Q: How does the starting nanobody sit on YjqA, an uncharacterized Bacillus subtilis protein?

Target: MGFIDGLLGNASTLSTAAVQEELAHILLEGEKVEAAFKLVRDLIVFTDKRLILVDKQGITGKKTEFQSIPYKSISRFSVETAGRFDLDSELKIWISGAELPAVSKQFKKDESIYDIQKVLAAVCM

Starting binder: EVQLVESGGGLVQPGGSLRLSCAASGFTFEEYRMSWVRQAPGKGLEWIGRINAIEFEYYNPSLKSLVTISRDNSKNTLYLQMNSLRAEDTATYYCARERRPEGTYSWVMDIWGQGTTVTVSS

The two are predicted to dock like this:
């Protein structure tokens, strides 16, 4: 399960050890965080078992949602970009049987979407 | 050895702003939650807020509009920005490291700085 590190080197934007500690109440015993990407109010976490989306909602940030998506449930994903001088892009992820994306995330001046897409390709194939 | 050293305190006029710093050493700073706590003269400790290891910020609701917590992991430094200061914000301000003891889901403040004093006065 270290293939993400072998594929991309250390592509994470956060310490995986820090994420392991903060998500201790969500992770299974023995489950390992392999890559993590911090967005403005969101965290995208790849473990050896699943994709975990951490979404800190609301202006006050009082609510946090942890969404687990098994890798085998991911049916497709897409990256849409606006060109080289516009760093705005969008990642969409679909799960099996759904017409609408289960995940839609905007990336503003954040090129980590390309590393995230490579990890998705690796874990889905 | 683990150390936390606050700085940036001093005298400030009502309505003013101040940024406090907390320099950390002796541990892997980016892996810990960090909190700010203050103690006004003759009062108990008041939690201001925290920034966790995944850089989510949480604030005491009574202070949320007046303060901003940030961290710079490359400089091992925690910051507290305070705006629109009032006489009641006069206090000693402490930074604290939080750690999760093994086998628990609770976090405890295990290391504290010596504090830096802020006085808000005309």
């Amino acid at each position: 399960m270290g293939f993400i590190d072998g594929l991309l080197g250390n592509a994470s934007t956060l310490s995986t050890a820090a994420v392991q500690e903060e998500l201790a109440h969500i992770l299974l015993e023995g489950e390992k965080v392999e890559a993590a990407f911090k967005l403005v109010r969101d965290l995208i976490v790849f473990t050896d078992k699943r994709l975990i989306l951490v979404d800190k909602q609301g202006i006050t940030g009082k609510k946090t949602e942890f969404q687990s998506i098994p890798y085998k449930s991911i049916s497709r994903f897409s990256v849409e970009t606006a060109g080289r001088f516009d760093l705005d892009s969008e990642l969409k992820i679909w799960i099996s049987g759904a017409e609408l994306p289960a995940v839609s995330k905007q990336f503003k001046k954040d090129e980590s979407i390309y590393d995230i897409q490579k990890v998705l390709a690796a874990v889905c194939m | 050895e683990v150390q936390l050293v606050e700085s940036g305190g001093g005298l400030v006029q009502p309505g003013g702003s101040l940024r406090l710093s907390c320099a950390a050493s002796g541990f892997t700073f980016e892996e810990y939650r960090m909190s700010w706590v203050r103690q006004a003269p003759g009062k108990g400790l008041e939690w201001i807020g925290r920034i966790n290891a995944i850089e989510f910020e949480y604030y005491n609701p009574s202070l949320k509009s007046l303060v901003t917590i940030s961290r710079d992991n490359s400089k091992n430094t925690l910051y507290l920005q305070m705006n629109s200061l009032r006489a009641e914000d006069t206090a000693t301000y402490y930074c604290a490291r939080e750690r999760r003891p093994e086998g628990t889901y609770s976090w405890v403040m295990d290391i504290w700085g010596q504090g830096t004093t802020v006085t808000v006065s005309s």

A: Numbered sequentially along each chain, the binder's CDR3 residues Arg100, Tyr105 and Trp107 lie against a target helix carrying Glu21, Glu22, Ala24 and His25. Arg33 in CDR1 forms a salt bridge with target Glu22, while Ile54 and Phe56 in CDR2 cover a neighbouring, partly hydrophobic surface. All structures and effects on binding here come from computation, not experiment.

Q: What does tyrosine 58 to aspartate do in the binder's CDR2?

A: Predicted binding is essentially unchanged. The ring rests against target Lys56, whereas aspartate finds no steady partner. New hydrogen bonds elsewhere may compensate. The parent sequence, meaning the best design so far, stays the same.

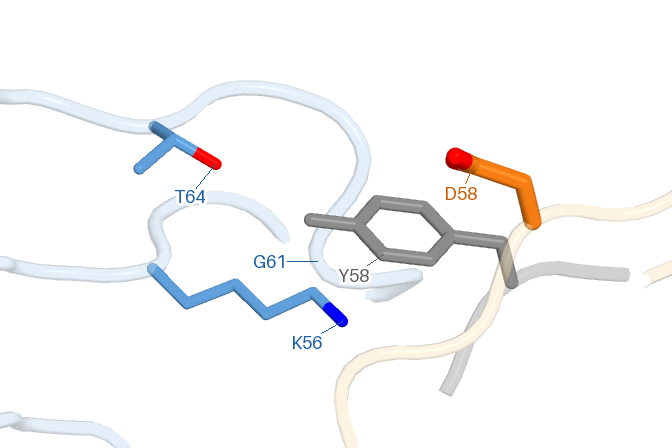
Tyrosine 58 to aspartate, with the old side chain gray, the new one orange, and target Lys56, Gly61 and Thr64 blue. Dashes in these pictures mark polar contacts in a single prediction; some don't hold up in repeat predictions, and the text doesn't count them.

Q: And tryptophan 107 to tyrosine, in CDR3?

A: Predicted affinity is lower. Tryptophan lies across target Glu21 and Glu22, while tyrosine offers a hydrogen bond to Glu21 instead. Broad coverage of the helix seems worth more than that bond.

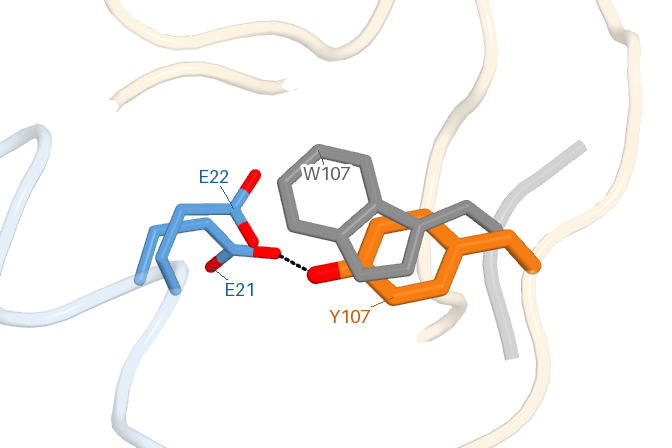
Tryptophan 107 to tyrosine beside target Glu21 and Glu22.

Q: What about glutamate 31 to valine in CDR1, with phenylalanine 56 to tryptophan in CDR2?

A: There is a slight predicted gain, and this candidate becomes the parent sequence. Valine settles against target Ala17, which glutamate only grazes. Tryptophan keeps target Val54 and Lys56, leaves Lys38 and reaches Leu43 and Thr64. Both add nonpolar contact, so either could be responsible.

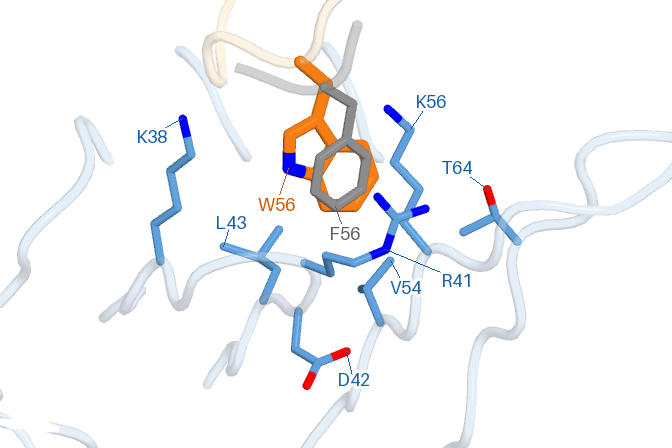
Phenylalanine 56 to tryptophan among target Lys38, Leu43, Val54, Lys56 and Thr64.

Q: How does asparagine 52 to tyrosine fare in CDR2?

A: The predicted effect is about neutral, so it is not kept. Either residue touches target Glu22. Binder Tyr58 shifts from target Lys56 to Ile59 and Thr60, a rearrangement with no evident benefit.

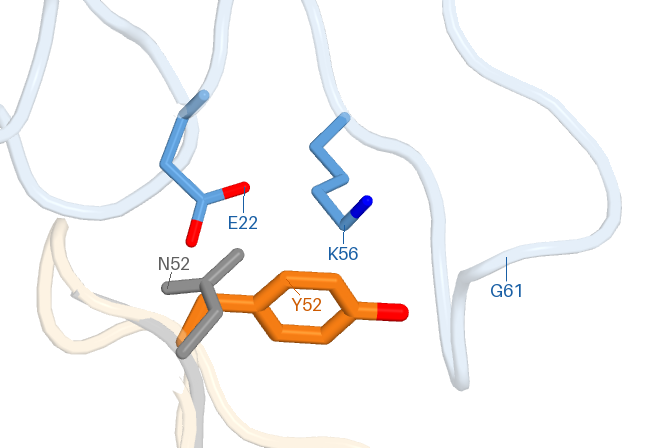
Asparagine 52 to tyrosine with target Glu22, Lys56 and Gly61.

Q: And asparagine 52 to aspartate, with glutamate 55 to glycine in the same loop?

A: The modelled interaction gets slightly stronger, and both replacements carry forward. Asp52 still touches target Glu22, now bringing like charges together. Gly55 keeps a backbone hydrogen bond to target Lys38 but gives up glutamate's salt bridge. These contacts do not explain the gain.

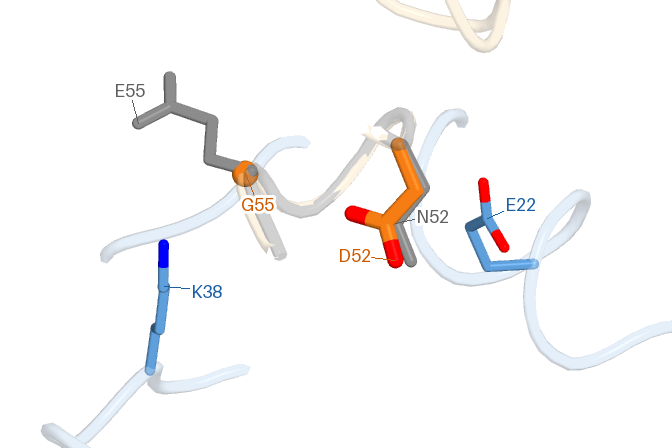
Asparagine 52 to aspartate and glutamate 55 to glycine, with target Glu22 and Lys38.

Q: What comes of pairing tryptophan 56 to phenylalanine with tryptophan 107 to tyrosine?

A: Predicted binding is reduced. Phe56 trades target Leu43 and Val54 for Lys38 and Arg41. Tyr107 again exchanges helix coverage for a hydrogen bond, and its CDR3 neighbours lose target Ala24. Its earlier result makes Tyr107 the likelier cause.

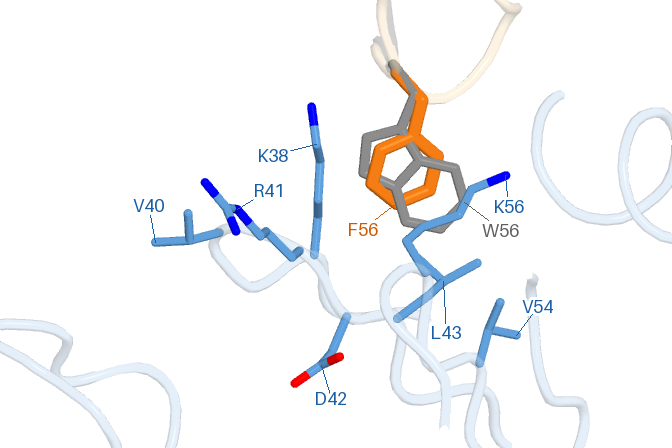
Tryptophan 56 to phenylalanine near target Lys38, Arg41, Leu43, Val54 and Lys56.

Q: What does isoleucine 54 to leucine do in CDR2?

A: Predicted affinity stays about level, and isoleucine remains. Leucine keeps target Val19, Glu22 and the backbone bond to Lys38, exchanging Leu14 for Ala18 and Leu43. This largely hydrophobic patch apparently accepts either isomer.

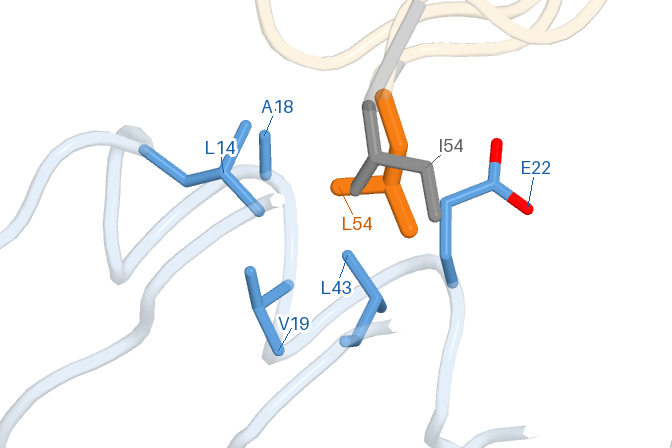
Isoleucine 54 to leucine among target Leu14, Ala18, Val19, Glu22 and Leu43.

Q: How about valine 31 to tyrosine, with alanine 53 to serine in CDR2?

A: The predicted effect is negative. Tyr31 touches target Ala17 just as valine does. Ser53 adds hydrogen bonds to target Glu22 and the Ala18 backbone, but binder Ile54 loses contact with Glu22. The new bonds may not repay the cost of stripping water from a hydroxyl, though neither replacement is isolated.

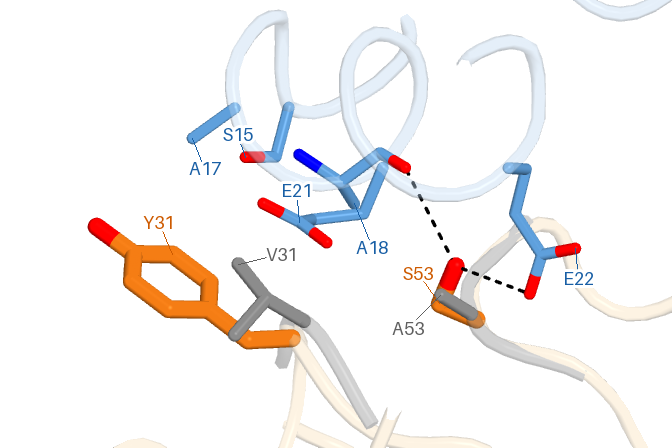
Alanine 53 to serine and valine 31 to tyrosine, with target Ala17, Ala18 and Glu22.

Q: And isoleucine 54 to tryptophan?

A: The predicted loss is large. Isoleucine fits against target Leu14, Val19 and Glu22, but this candidate cannot be placed reliably, so its contacts are unknown. Since leucine is tolerated, the double ring is probably too bulky.

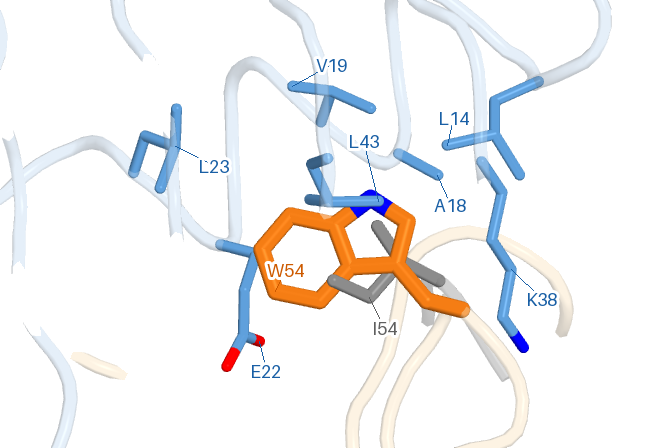
Isoleucine 54 to tryptophan with target Leu14, Val19, Glu22 and Leu43.

Q: What happens with glycine 55 to leucine?

A: Predicted binding is roughly unchanged, so glycine stays. In place of glycine's backbone bond to target Lys38, leucine leans on Leu14 and Lys38. Binder Ile54 also loses its backbone bond to that lysine, so the gains and losses may cancel.

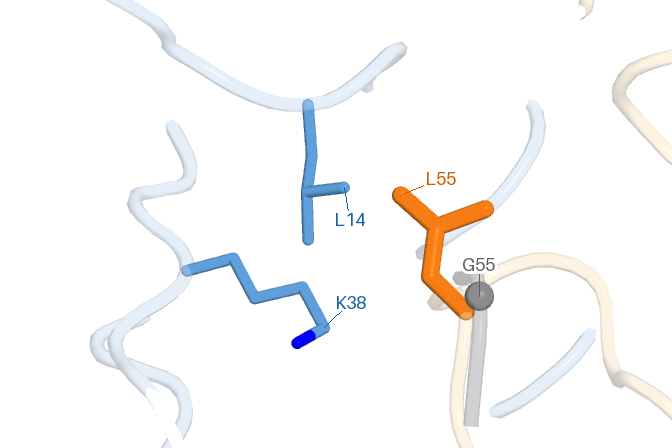
Glycine 55 to leucine beside target Leu14 and Lys38.

Q: And tyrosine 105 to leucine, in CDR3?

A: The modelled interaction is about as strong as before, and the parent sequence stands. Both side chains cover target Ala24 and His25, suggesting that this contact needs neither a ring nor a hydroxyl.

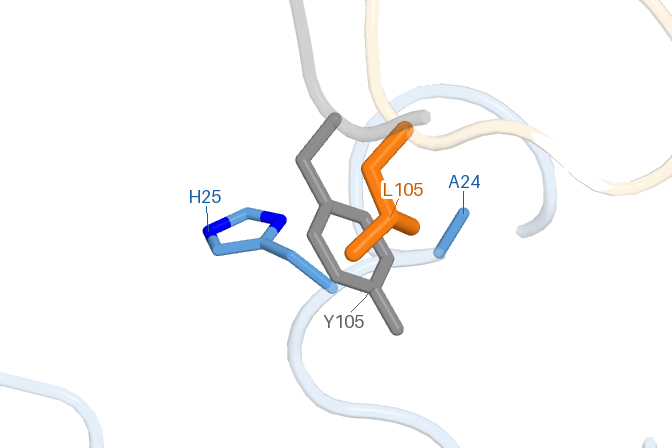
Tyrosine 105 to leucine beside target Ala24 and His25.

Q: What does alanine 53 to glycine do?

A: Predicted affinity is slightly higher, making this the parent sequence. Glycine gives up alanine's contact with target Ala18 but keeps the backbone bond to Glu22. Binder Glu30, Val31 and Ile54 gain contact with target Ser15, Ala18 and Leu43, respectively. Removing the methyl may let the loops settle closer.

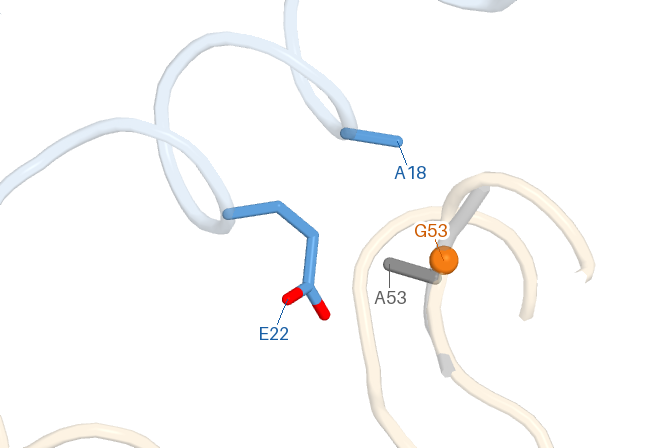
Alanine 53 to glycine next to target Ala18 and Glu22.

Q: How does glycine 55 to leucine fare on this parent sequence?

A: Predicted binding is slightly improved, and the replacement is kept. Leucine again meets target Leu14 and Lys38 at the expense of backbone bonds, while binder Trp56 trades target Leu43 for Thr64. Perhaps Gly53 helps the loop accommodate leucine, since the same replacement is neutral with Ala53.

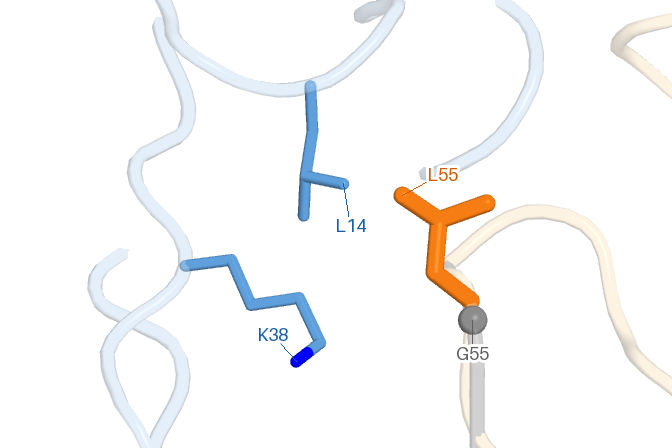
Glycine 55 to leucine with target Leu14 and Lys38.

Q: What about tryptophan 56 to phenylalanine alone?

A: Predicted affinity hardly moves, and tryptophan stays. The smaller ring leaves target Val54, Lys56 and Thr64 for Lys38 and Arg41, whose long side chains may offer a comparable resting place. This supports Tyr107 as the cause of the earlier pair's loss.

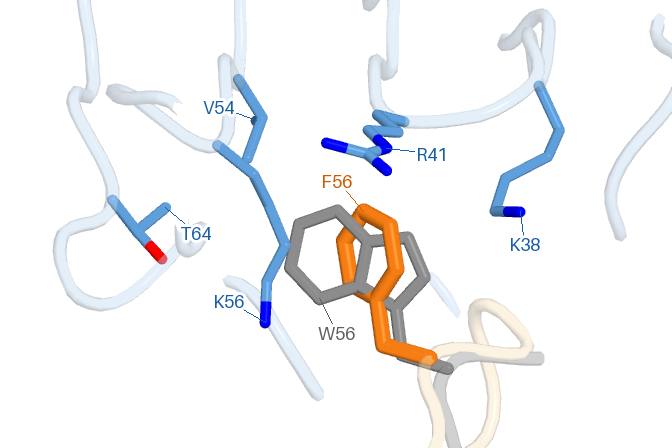
Tryptophan 56 to phenylalanine among target Lys38, Arg41, Val54, Lys56 and Thr64.

Q: And arginine 100 to tryptophan, in CDR3?

A: The modelled interaction gets far weaker. Arginine forms a salt bridge with target Glu21 and touches Ala24, whereas tryptophan meets His25. Binder Glu30 and Gly53 also lose hydrogen bonds to target Ser15 and Glu22. The charge pair probably helps position the binder on this acidic helix.

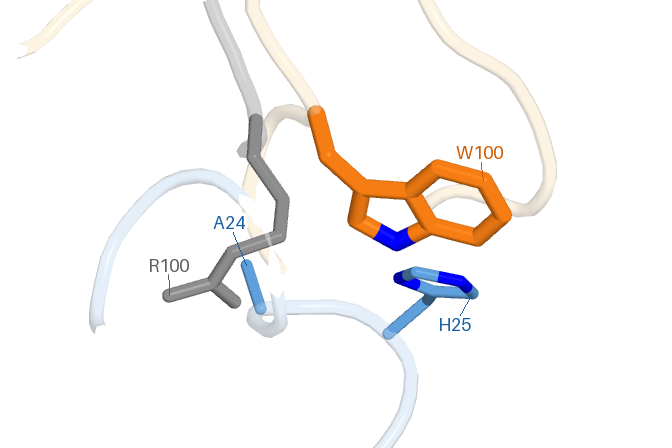
Arginine 100 to tryptophan near target Ala24 and His25, with the old binder laid onto the new pose.

Q: What of aspartate 52 to asparagine, with tyrosine 105 to tryptophan?

A: This candidate shows a predicted loss. Asn52 stays against target Glu22 without the like charge, while Trp105 keeps target His25 but loses Ala24. A poorer fit at 105 is plausible, but Asp52 arrived as part of a favorable pair, so its removal could matter too.

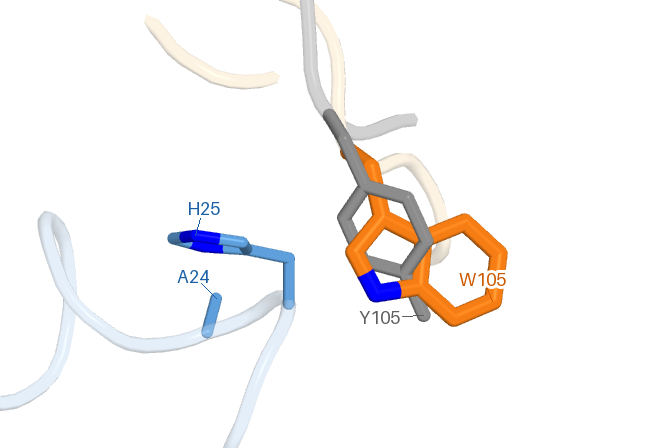
Tyrosine 105 to tryptophan beside target Ala24 and His25.

Q: And tryptophan 56 to methionine?

A: Predicted binding is about unchanged, and the candidate is set aside. Methionine keeps target Lys56 but not Val54 or Thr64. Binder Glu57 and Tyr58 pick up contacts with that lysine, which may make up the difference.

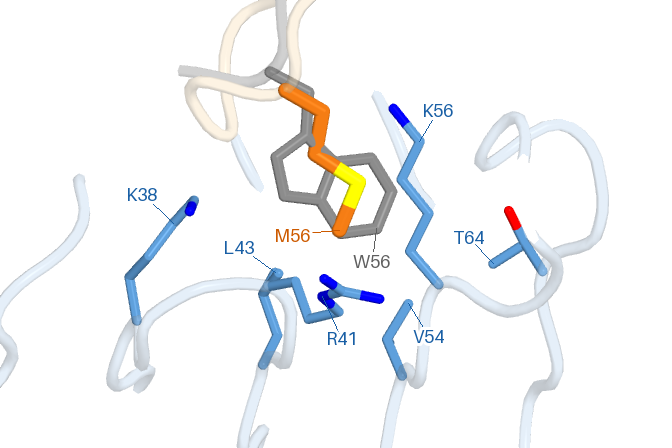
Tryptophan 56 to methionine near target Val54, Lys56 and Thr64.

Q: Which design is best overall?

A: It carries glutamate 31 to valine, asparagine 52 to aspartate, alanine 53 to glycine, glutamate 55 to leucine and phenylalanine 56 to tryptophan. Slight steps add up to a predicted affinity far higher than at the start, though confidence in the modelled interface is moderate.

Final binder: EVQLVESGGGLVQPGGSLRLSCAASGFTFEVYRMSWVRQAPGKGLEWIGRIDGILWEYYNPSLKSLVTISRDNSKNTLYLQMNSLRAEDTATYYCARERRPEGTYSWVMDIWGQGTTVTVSS

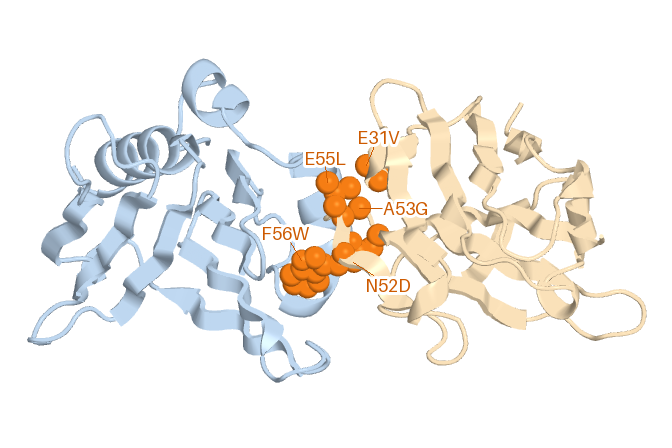
The final complex, with the target pale blue, the binder pale orange and side chains that differ from the start as orange spheres.

Q: What does this target want from a binder?

A: The predictions favor positive charge and broad coverage along its acidic helix: binder Arg100 paired with target Glu21, and binder Trp107 across Glu21 and Glu22. Binder Arg33 pairs with target Glu22, though no replacement tests it.

In the binder's CDR2, they favor glycine at 53, a medium aliphatic side chain at 54 and, given Gly53, leucine at 55. Position 56 accepts tryptophan, phenylalanine or methionine, and 105 in CDR3 takes tyrosine or leucine. Binder Val31 and Asp52 have support only from paired replacements. The predictions argue against tyrosine at 107 and, most strongly, against tryptophan in place of Ile54 or Arg100.